The target was the Impact N-terminal domain-containing protein from Rhodobacterales.

Target sequence: MRQLTGIVSDRGSKYAVSGGPAASREEVDAFLKDLKRDKKFAKATHNTWAVLLPDGTPLKGDDGEAGAGMVIVRMLERAELTGQLIVVTRWYGGKHLGGDRFRHVQTCVSEWLDSFAD

Starting nanobody, numbered sequentially along the chain: QVQLVESGGGVVQPGRSLRLSCAASGSNFRIYKMGWYRQAPGKQRELVASIDIILALINYADSVKGRFTISRDNSKNTMYLQMNSLKPEDTAVYYCYAKVLFISPDGNVDAADYWGQGTQVTVSS

The predicted pose of the binder on its target:
């Protein structure tokens, strides 16, 4: 898995992004289990995720960050990026972010993609 | 792996229009951001217009807003820059750029930036 930490820090909330191959629900579940072997991620407030399966079928999970899984789905659809699971992790910092929470999800996904370019 | 080819440049009088095209070719790639830069003699290369496909956002340099329009052919990896009301200050070599993703057979993701060789636009009386 490719993982970026410390991407966003806002009003005490901190974000990370993780991603890698997954082509079925079973592979999604295995990826999330592996991610959560690290207690820091297991105890995160949200591990929001999405993937487009090879046939284009979207799978997502908000993990308590309502609407955020769909944000990731739409970004993957625009990129036509299939078979890559993306997980945006948030540790809640004590203050609500309102609409900025979705902007930070978008930032995490964009930074994950840009991290491959050199 | 990916080649970007610009076309549509030329010499025109002030107030006229040109349309630039940028065609991307290669195998097994996806473009997630693309756009146009320009460089006039003795100046640094500057952004003209870009499409962020992931964010569904289009950006323009202030100097071209209202005159230039960037667009993309959904069925092909081709991008256009419609340049209206051209001014002598628009004289430059225009470069297409793209940020591209590759997915290897083992499912790994790579990315790279690609640039075209440039097309000259000259606006003069």
């Amino acid at each position: 898995m490719r993982q970026l930490t410390g991407i966003v820090s806002d009003r005490g909330s901190k974000y990370a992004v993780s991603g890698g191959p997954a082509a079925s629900r079973e592979e999604v579940d295995a990826f999330l289990k592996d991610l959560k072997r690290d207690k820091k991620f297991a105890k995160a407030t949200h591990n929001t995720w999405a993937v487009l399966l090879p046939d284009g079928t979207p799978l997502k999970g908000d993990d308590g960050e309502a609407g955020a899984g769909m944000v990731i789905v739409r970004m993957l659809e625009r990129a036509e990026l299939t078979g890559q699971l993306i997980v945006v992790t948030r540790w809640y910092g004590g203050k609500h972010l309102g609409g900025d929470r979705f902007r930070h999800v978008q930032t995490c996904v964009s930074e994950w993609l840009d991290s491959f370019a050199d | 792996q990916v080649q970007l080819v610009e076309s549509g440049g030329g010499v025109v009088q002030p107030g006229r229009s040109l349309r630039l095209s940028c065609a991307a070719s290669g195998s097994n790639f996806r473009i997630y951001k693309m756009g146009w830069y320009r460089q006039a003699p003795g100046k640094q290369r500057e952004l003209v217009a870009s499409i962020d496909i992931i964010l569904a956002l289009i950006n323009y340099a202030d100097s071209v807003k209202g005159r230039f329009t960037i667009s993309r052919d959904n069925s092909k990896n081709t991008m256009y820059l419609q340049m209206n009301s051209l001014k002598p200050e628009d004289t430059a070599v225009y470069y297409c750029y793209a940020k591209v993703l590759f997915i290897s057979p083992d499912g790994n993701v790579d990315a790279a930036d690609y640039w075209g060789q440039g097309t000259q636009v000259t606006v003069s009386s």

All structures and binding effects described here were predicted by computation, and none is an experimental finding.

## Glutamate at position 54

With glutamate in place of the binder's Ile54, predicted binding was much weaker. This CDR2 isoleucine had rested against the target's Met75, Ala79 and Leu113, while its backbone formed a hydrogen bond to Arg78. The mutant could not be placed reliably on the target, so its contacts were unknown, but burying a carboxylate among nonpolar side chains was probably costly. Isoleucine was retained.

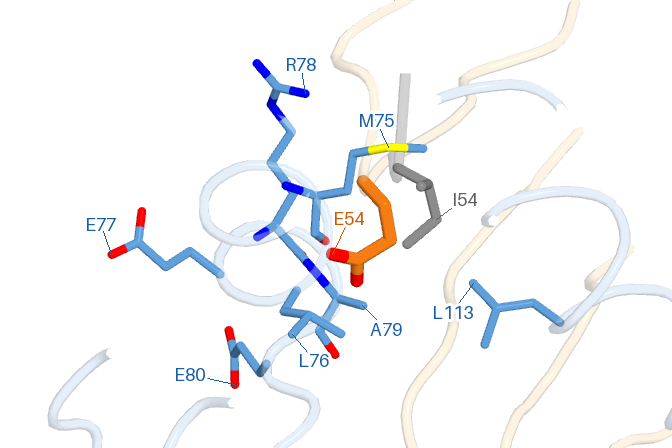
Glutamate in place of Ile54, overlaid on the earlier pose near the target's Met75, Arg78, Ala79 and Leu113, with the old side chain gray, the new one orange and target residues blue. These views use one predicted model apiece and draw its polar contacts as dashes; a bond that most other predictions lack is treated as absent in the text.

## Tyrosine at position 111

Tyrosine in place of Ala111, in CDR3, was far inferior by the score and was dropped. The alanine's methyl group had fitted against the target's Phe116 and Ala117. No dependable binding arrangement emerged for the mutant, which suggested that this close approach left too little room for an aromatic ring.

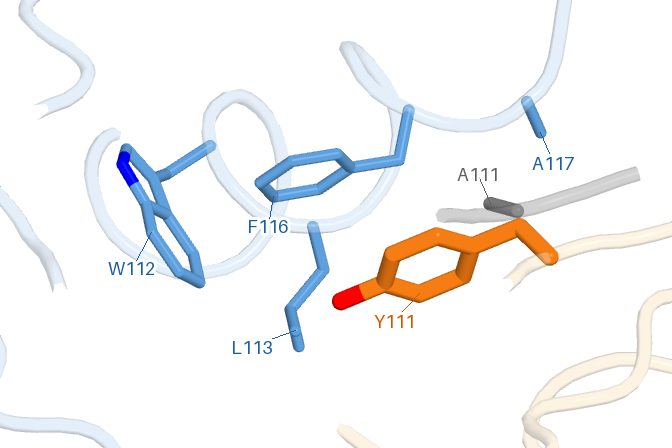
Tyrosine in place of Ala111, beside the target's Trp112, Leu113, Phe116 and Ala117.

## Valine at position 110

Valine in place of Asp110 gave stronger predicted binding, and this mutant became the running best. The CDR3 aspartate had only grazed the target's Phe116, and valine made no persistent contact. Elsewhere, the binder's framework Lys76 gained a salt bridge to the target's Glu80. The local contacts did not explain the gain, although removing a charge beside a nonpolar surface may have helped.

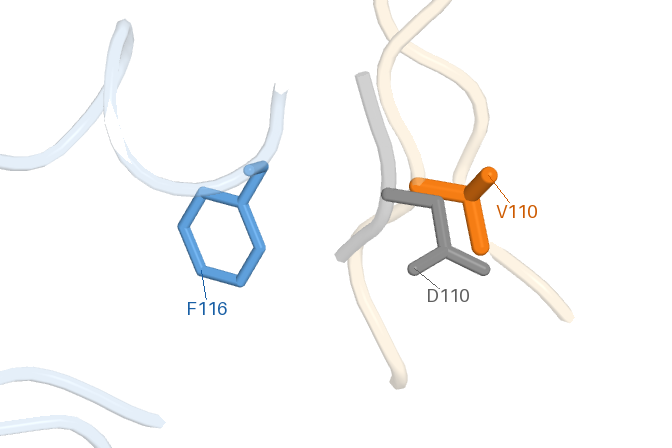
Valine in place of Asp110, near the target's Phe116.

## Tryptophan at position 108

The mutant with tryptophan in place of Asn108 was far superior by the score and became the running best. Asparagine at this CDR3 position had found no stable partner, whereas the indole lay against the target's Met1, Arg2, Gly20, Pro21 and Phe116. The broad ring probably helped by covering surface that the small amide had left unused.

The binder's Lys33 also gained a salt bridge to the target's Asp114, and its Val109 met the target's Trp112. The Lys76 salt bridge was lost, as was the contact of Ile54 with the target's Leu113.

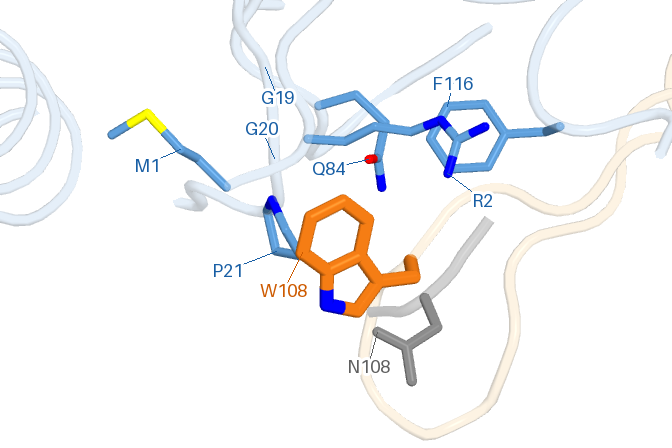
Tryptophan in place of Asn108, with the target's Met1, Arg2, Gly20, Pro21 and Phe116.

## Alanine at position 107

Predicted binding was essentially unchanged with alanine in place of Gly107. The CDR3 backbone kept its hydrogen bond to the target's Gln84, and the added methyl group touched the target's Pro21. There was evidently room for the methyl but little to gain from it, and the running best kept glycine.

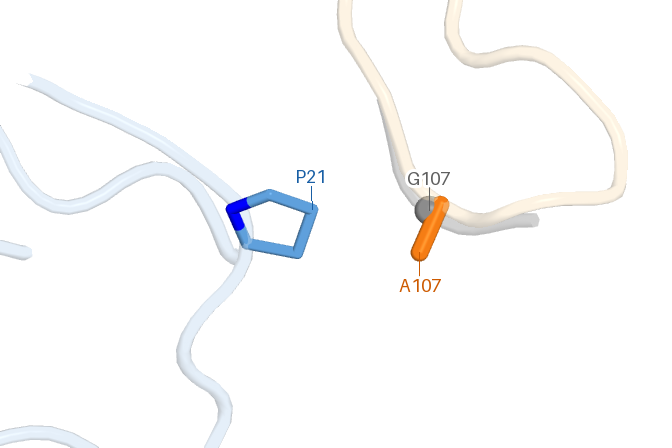
Alanine in place of Gly107, next to the target's Pro21.

## Tryptophan at position 54

Tryptophan in place of Ile54 made predicted binding much weaker and was not kept. In the running best, isoleucine contacted the target's Met75, Ala79 and Ser110. Tryptophan preserved the backbone hydrogen bond to Arg78 and reached Met75, Leu76, Ala79, Leu81, Ile86, Val109 and Leu113, all on the target. However, the binder's Leu55 lost its contact with Met75, and Trp108 parted from the target's Phe116. The larger ring seemed to gain its contacts at the expense of the fit elsewhere.

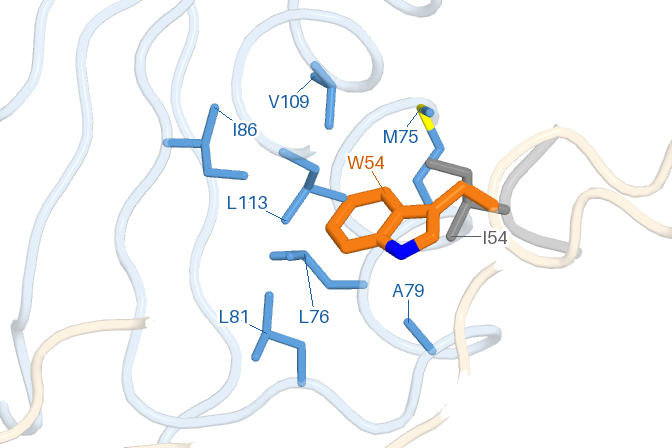
Tryptophan in place of Ile54, among target residues including Met75, Leu76, Ala79, Leu81 and Leu113.

## Glutamate at position 30

Glutamate in place of Arg30, in CDR1, was far inferior to the running best by the score. Arginine had lain along the target's Glu80 and formed a hydrogen bond to its backbone. Glutamate still touched Glu80 but lacked that bond and brought negative charges together. Repulsion and the missing bond probably outweighed the return of the Lys76 salt bridge, and arginine stayed.

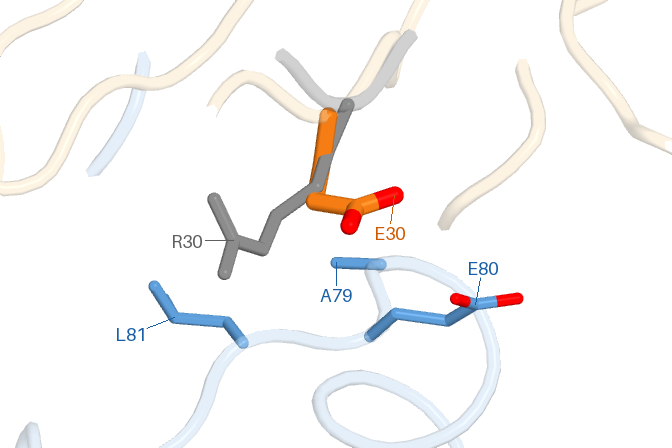
Glutamate in place of Arg30, beside the target's Ala79, Glu80 and Leu81.

## Isoleucine at position 30

With isoleucine in place of Arg30, predicted binding was weaker, and arginine again stayed. The new side chain exchanged the interactions with the target's Glu80 for nonpolar contacts with Ala79 and Leu81. The binder's Ile54 switched from the target's Ser110 to Leu113, and the binder's Val109 lost contact with Trp112. Together, the position 30 mutants suggested that giving up arginine's hydrogen bond and positive charge was costly, and that a negative charge added to the cost.

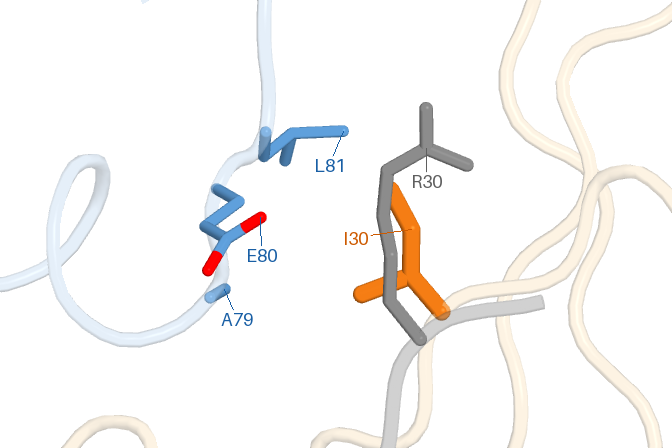
Isoleucine in place of Arg30, with the target's Ala79, Glu80 and Leu81.

## Alanine at position 55

Alanine in place of Leu55 gave much weaker predicted binding and was discarded. The CDR2 leucine had leaned on the target's Met75 and Gln106, while alanine merely brushed Arg78 and Gln106. A methyl group was apparently too short to bridge the gap to this surface.

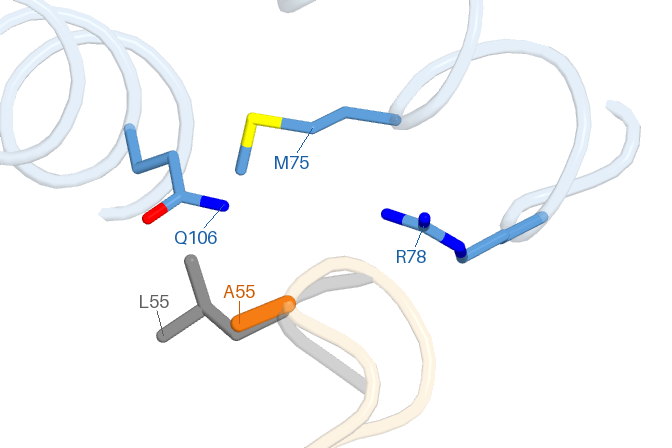
Alanine in place of Leu55, near the target's Met75, Arg78 and Gln106.

## Arginine at position 55

Arginine in place of Leu55 was superior by the score and was carried into the running best. It kept leucine's contact with the target's Gln106 but not the one with Met75, and it showed no new salt bridge or hydrogen bond. The contacts alone therefore did not account for the gain. Possibly its long stem supplied the reach that alanine lacked, while its charged tip suited the polar surroundings of Gln106.

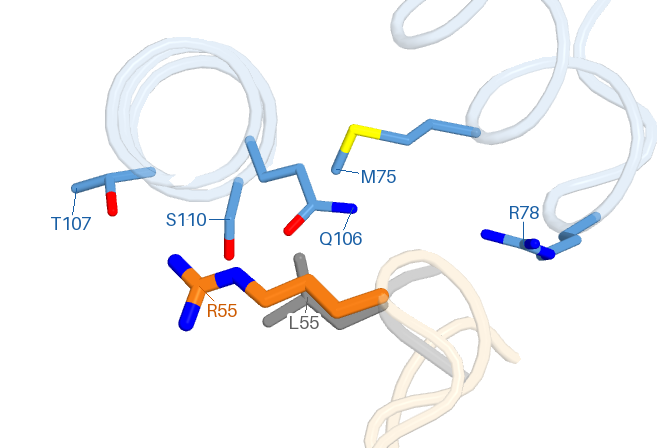
Arginine in place of Leu55, with the target's Met75, Arg78, Gln106, Thr107 and Ser110.

## Valine at position 108

Predicted binding was weaker with valine in place of Trp108, so tryptophan remained. Valine held none of the indole's contacts with the target's Met1, Arg2, Gly20, Pro21 and Phe116. The binder's neighbouring Val109 also lost touch with the target's Leu81 and Trp112. Nonpolar character alone appeared insufficient here.

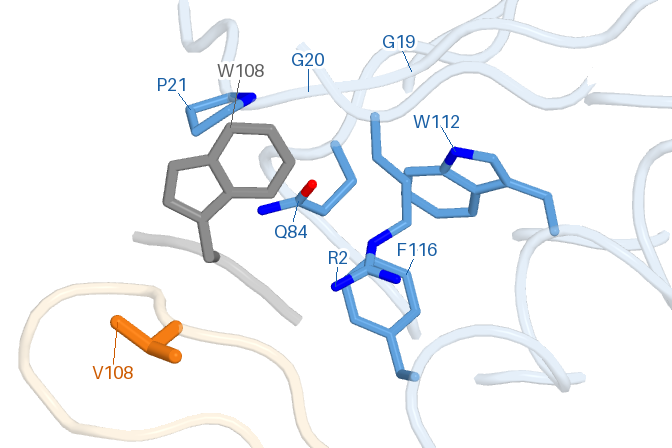
Valine in place of Trp108, near the target's Arg2, Gly20, Pro21, Trp112 and Phe116.

## Tryptophan at position 101

Tryptophan in place of Leu101, in CDR3, was inferior by the score and was not adopted. Like leucine, it contacted the target's Leu81 and Leu113, and it added contacts with Ala79 and Glu80 and a hydrogen bond to the Ala79 backbone.

Around it, the binder's Arg30 traded its hydrogen bond to the Glu80 backbone for a salt bridge, and the binder's Val109 reached Leu113. Meanwhile, its Arg55 and Ile103 lost their respective target partners, Gln106 and Leu81. As at position 54, extra bulk in an occupied site seemed to disturb more than it contributed.

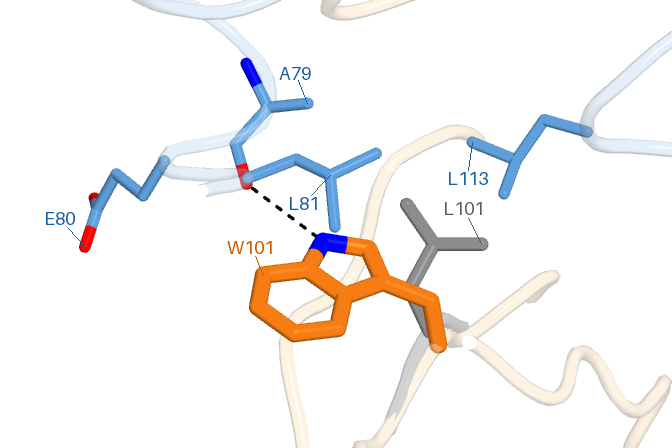
Tryptophan in place of Leu101, beside the target's Ala79, Glu80, Leu81 and Leu113.

## Tryptophan at position 110

With tryptophan in place of Val110, predicted binding was much weaker, and valine was kept. Valine had only skimmed the target's Phe116, and tryptophan made just a glancing contact with the target's Arg78. The binder shifted on the target, and Trp108 separated from Met1, Arg2 and Gly20. Accommodating the ring probably displaced a productive arrangement, even though this position had contributed little direct contact.

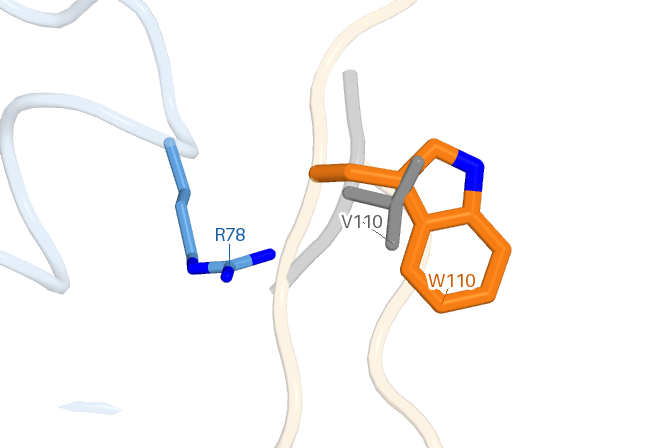
Tryptophan in place of Val110, near the target's Arg78, with the old binder overlaid on the new pose.

## Leucine at position 108

Leucine in place of Trp108 was inferior by the score, leaving the running best unchanged. Although longer than valine, leucine formed no lasting contact with the surface that the indole had covered. The binder's Val109 again lost the target's Leu81 and Trp112, suggesting that tryptophan also helped to seat its neighbour.

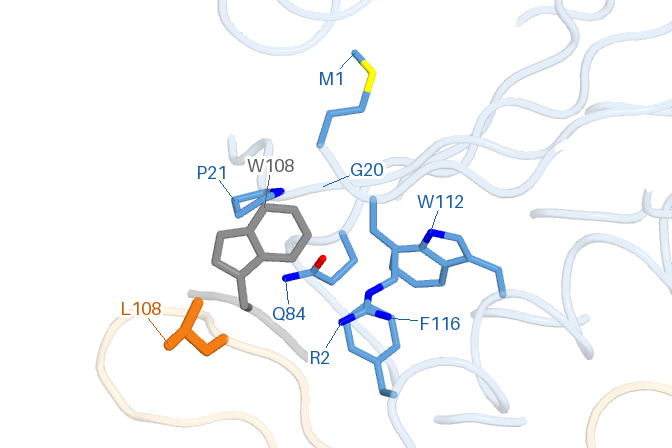
Leucine in place of Trp108, with the target's Met1, Arg2, Gly20, Pro21 and Phe116.

## Threonine at position 108

Threonine in place of Trp108 gave weaker predicted binding and was set aside. The small polar side chain replaced none of the indole's contacts, and the binder's Val109 once more parted from the target's Leu81 and Trp112. Since asparagine, valine, leucine and threonine all failed to engage the target, size and shape probably mattered more than polarity.

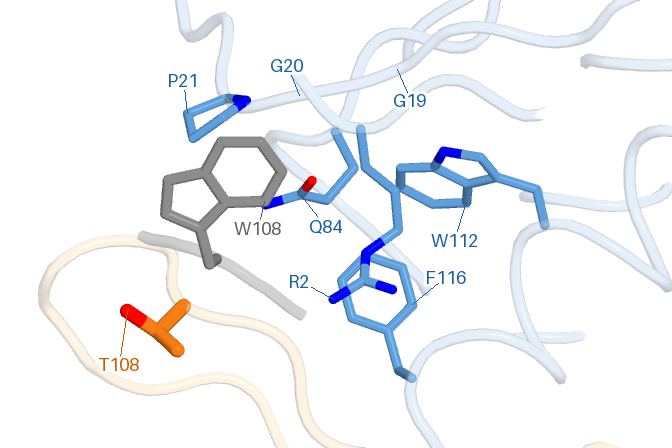
Threonine in place of Trp108, near the target's Arg2, Gly20, Pro21, Gln84 and Phe116.

## The final design

The best design overall carried arginine in place of Leu55, tryptophan in place of Asn108 and valine in place of Asp110. Its predicted binding was much stronger than that of the starting nanobody, and its interface was modelled with confidence.

Final sequence: QVQLVESGGGVVQPGRSLRLSCAASGSNFRIYKMGWYRQAPGKQRELVASIDIIRALINYADSVKGRFTISRDNSKNTMYLQMNSLKPEDTAVYYCYAKVLFISPDGWVVAADYWGQGTQVTVSS

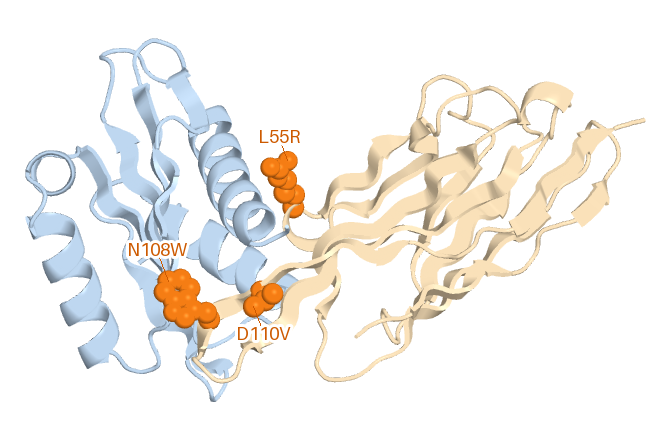
The final complex, with the target pale blue, the binder pale orange and the mutated side chains Arg55, Trp108 and Val110 as orange spheres.

## What the predictions favored

The predictions favored a binder that covered the target's nonpolar surface with aliphatic side chains of moderate size: Ile54 against Met75 and Ala79, Leu101 and Ile103 around Leu81, and Val109 against Leu81, Trp112 and Phe116. Position 108 did best with a broad aromatic ring spanning the target's N-terminus, Pro21 and Phe116. Position 55 called for a side chain long enough to reach the target's Gln106, with arginine the best of those tried.

Polar contacts completed the modelled interface. The binder's Arg30 and Lys76 engaged the target's Glu80, its Tyr32 and Lys33 engaged Asp114, and its backbone at positions 54 and 107 bonded to Arg78 and Gln84, respectively.

The predictions disfavored negative charge at binder positions 30, 54 and 110, loss of arginine at 30, truncation to alanine at 55 and smaller side chains at 108. Large aromatic residues fared poorly at 54, 101, 110 and 111. A large ring was rewarded only at 108, where it reached target surface that the original side chain had left uncovered.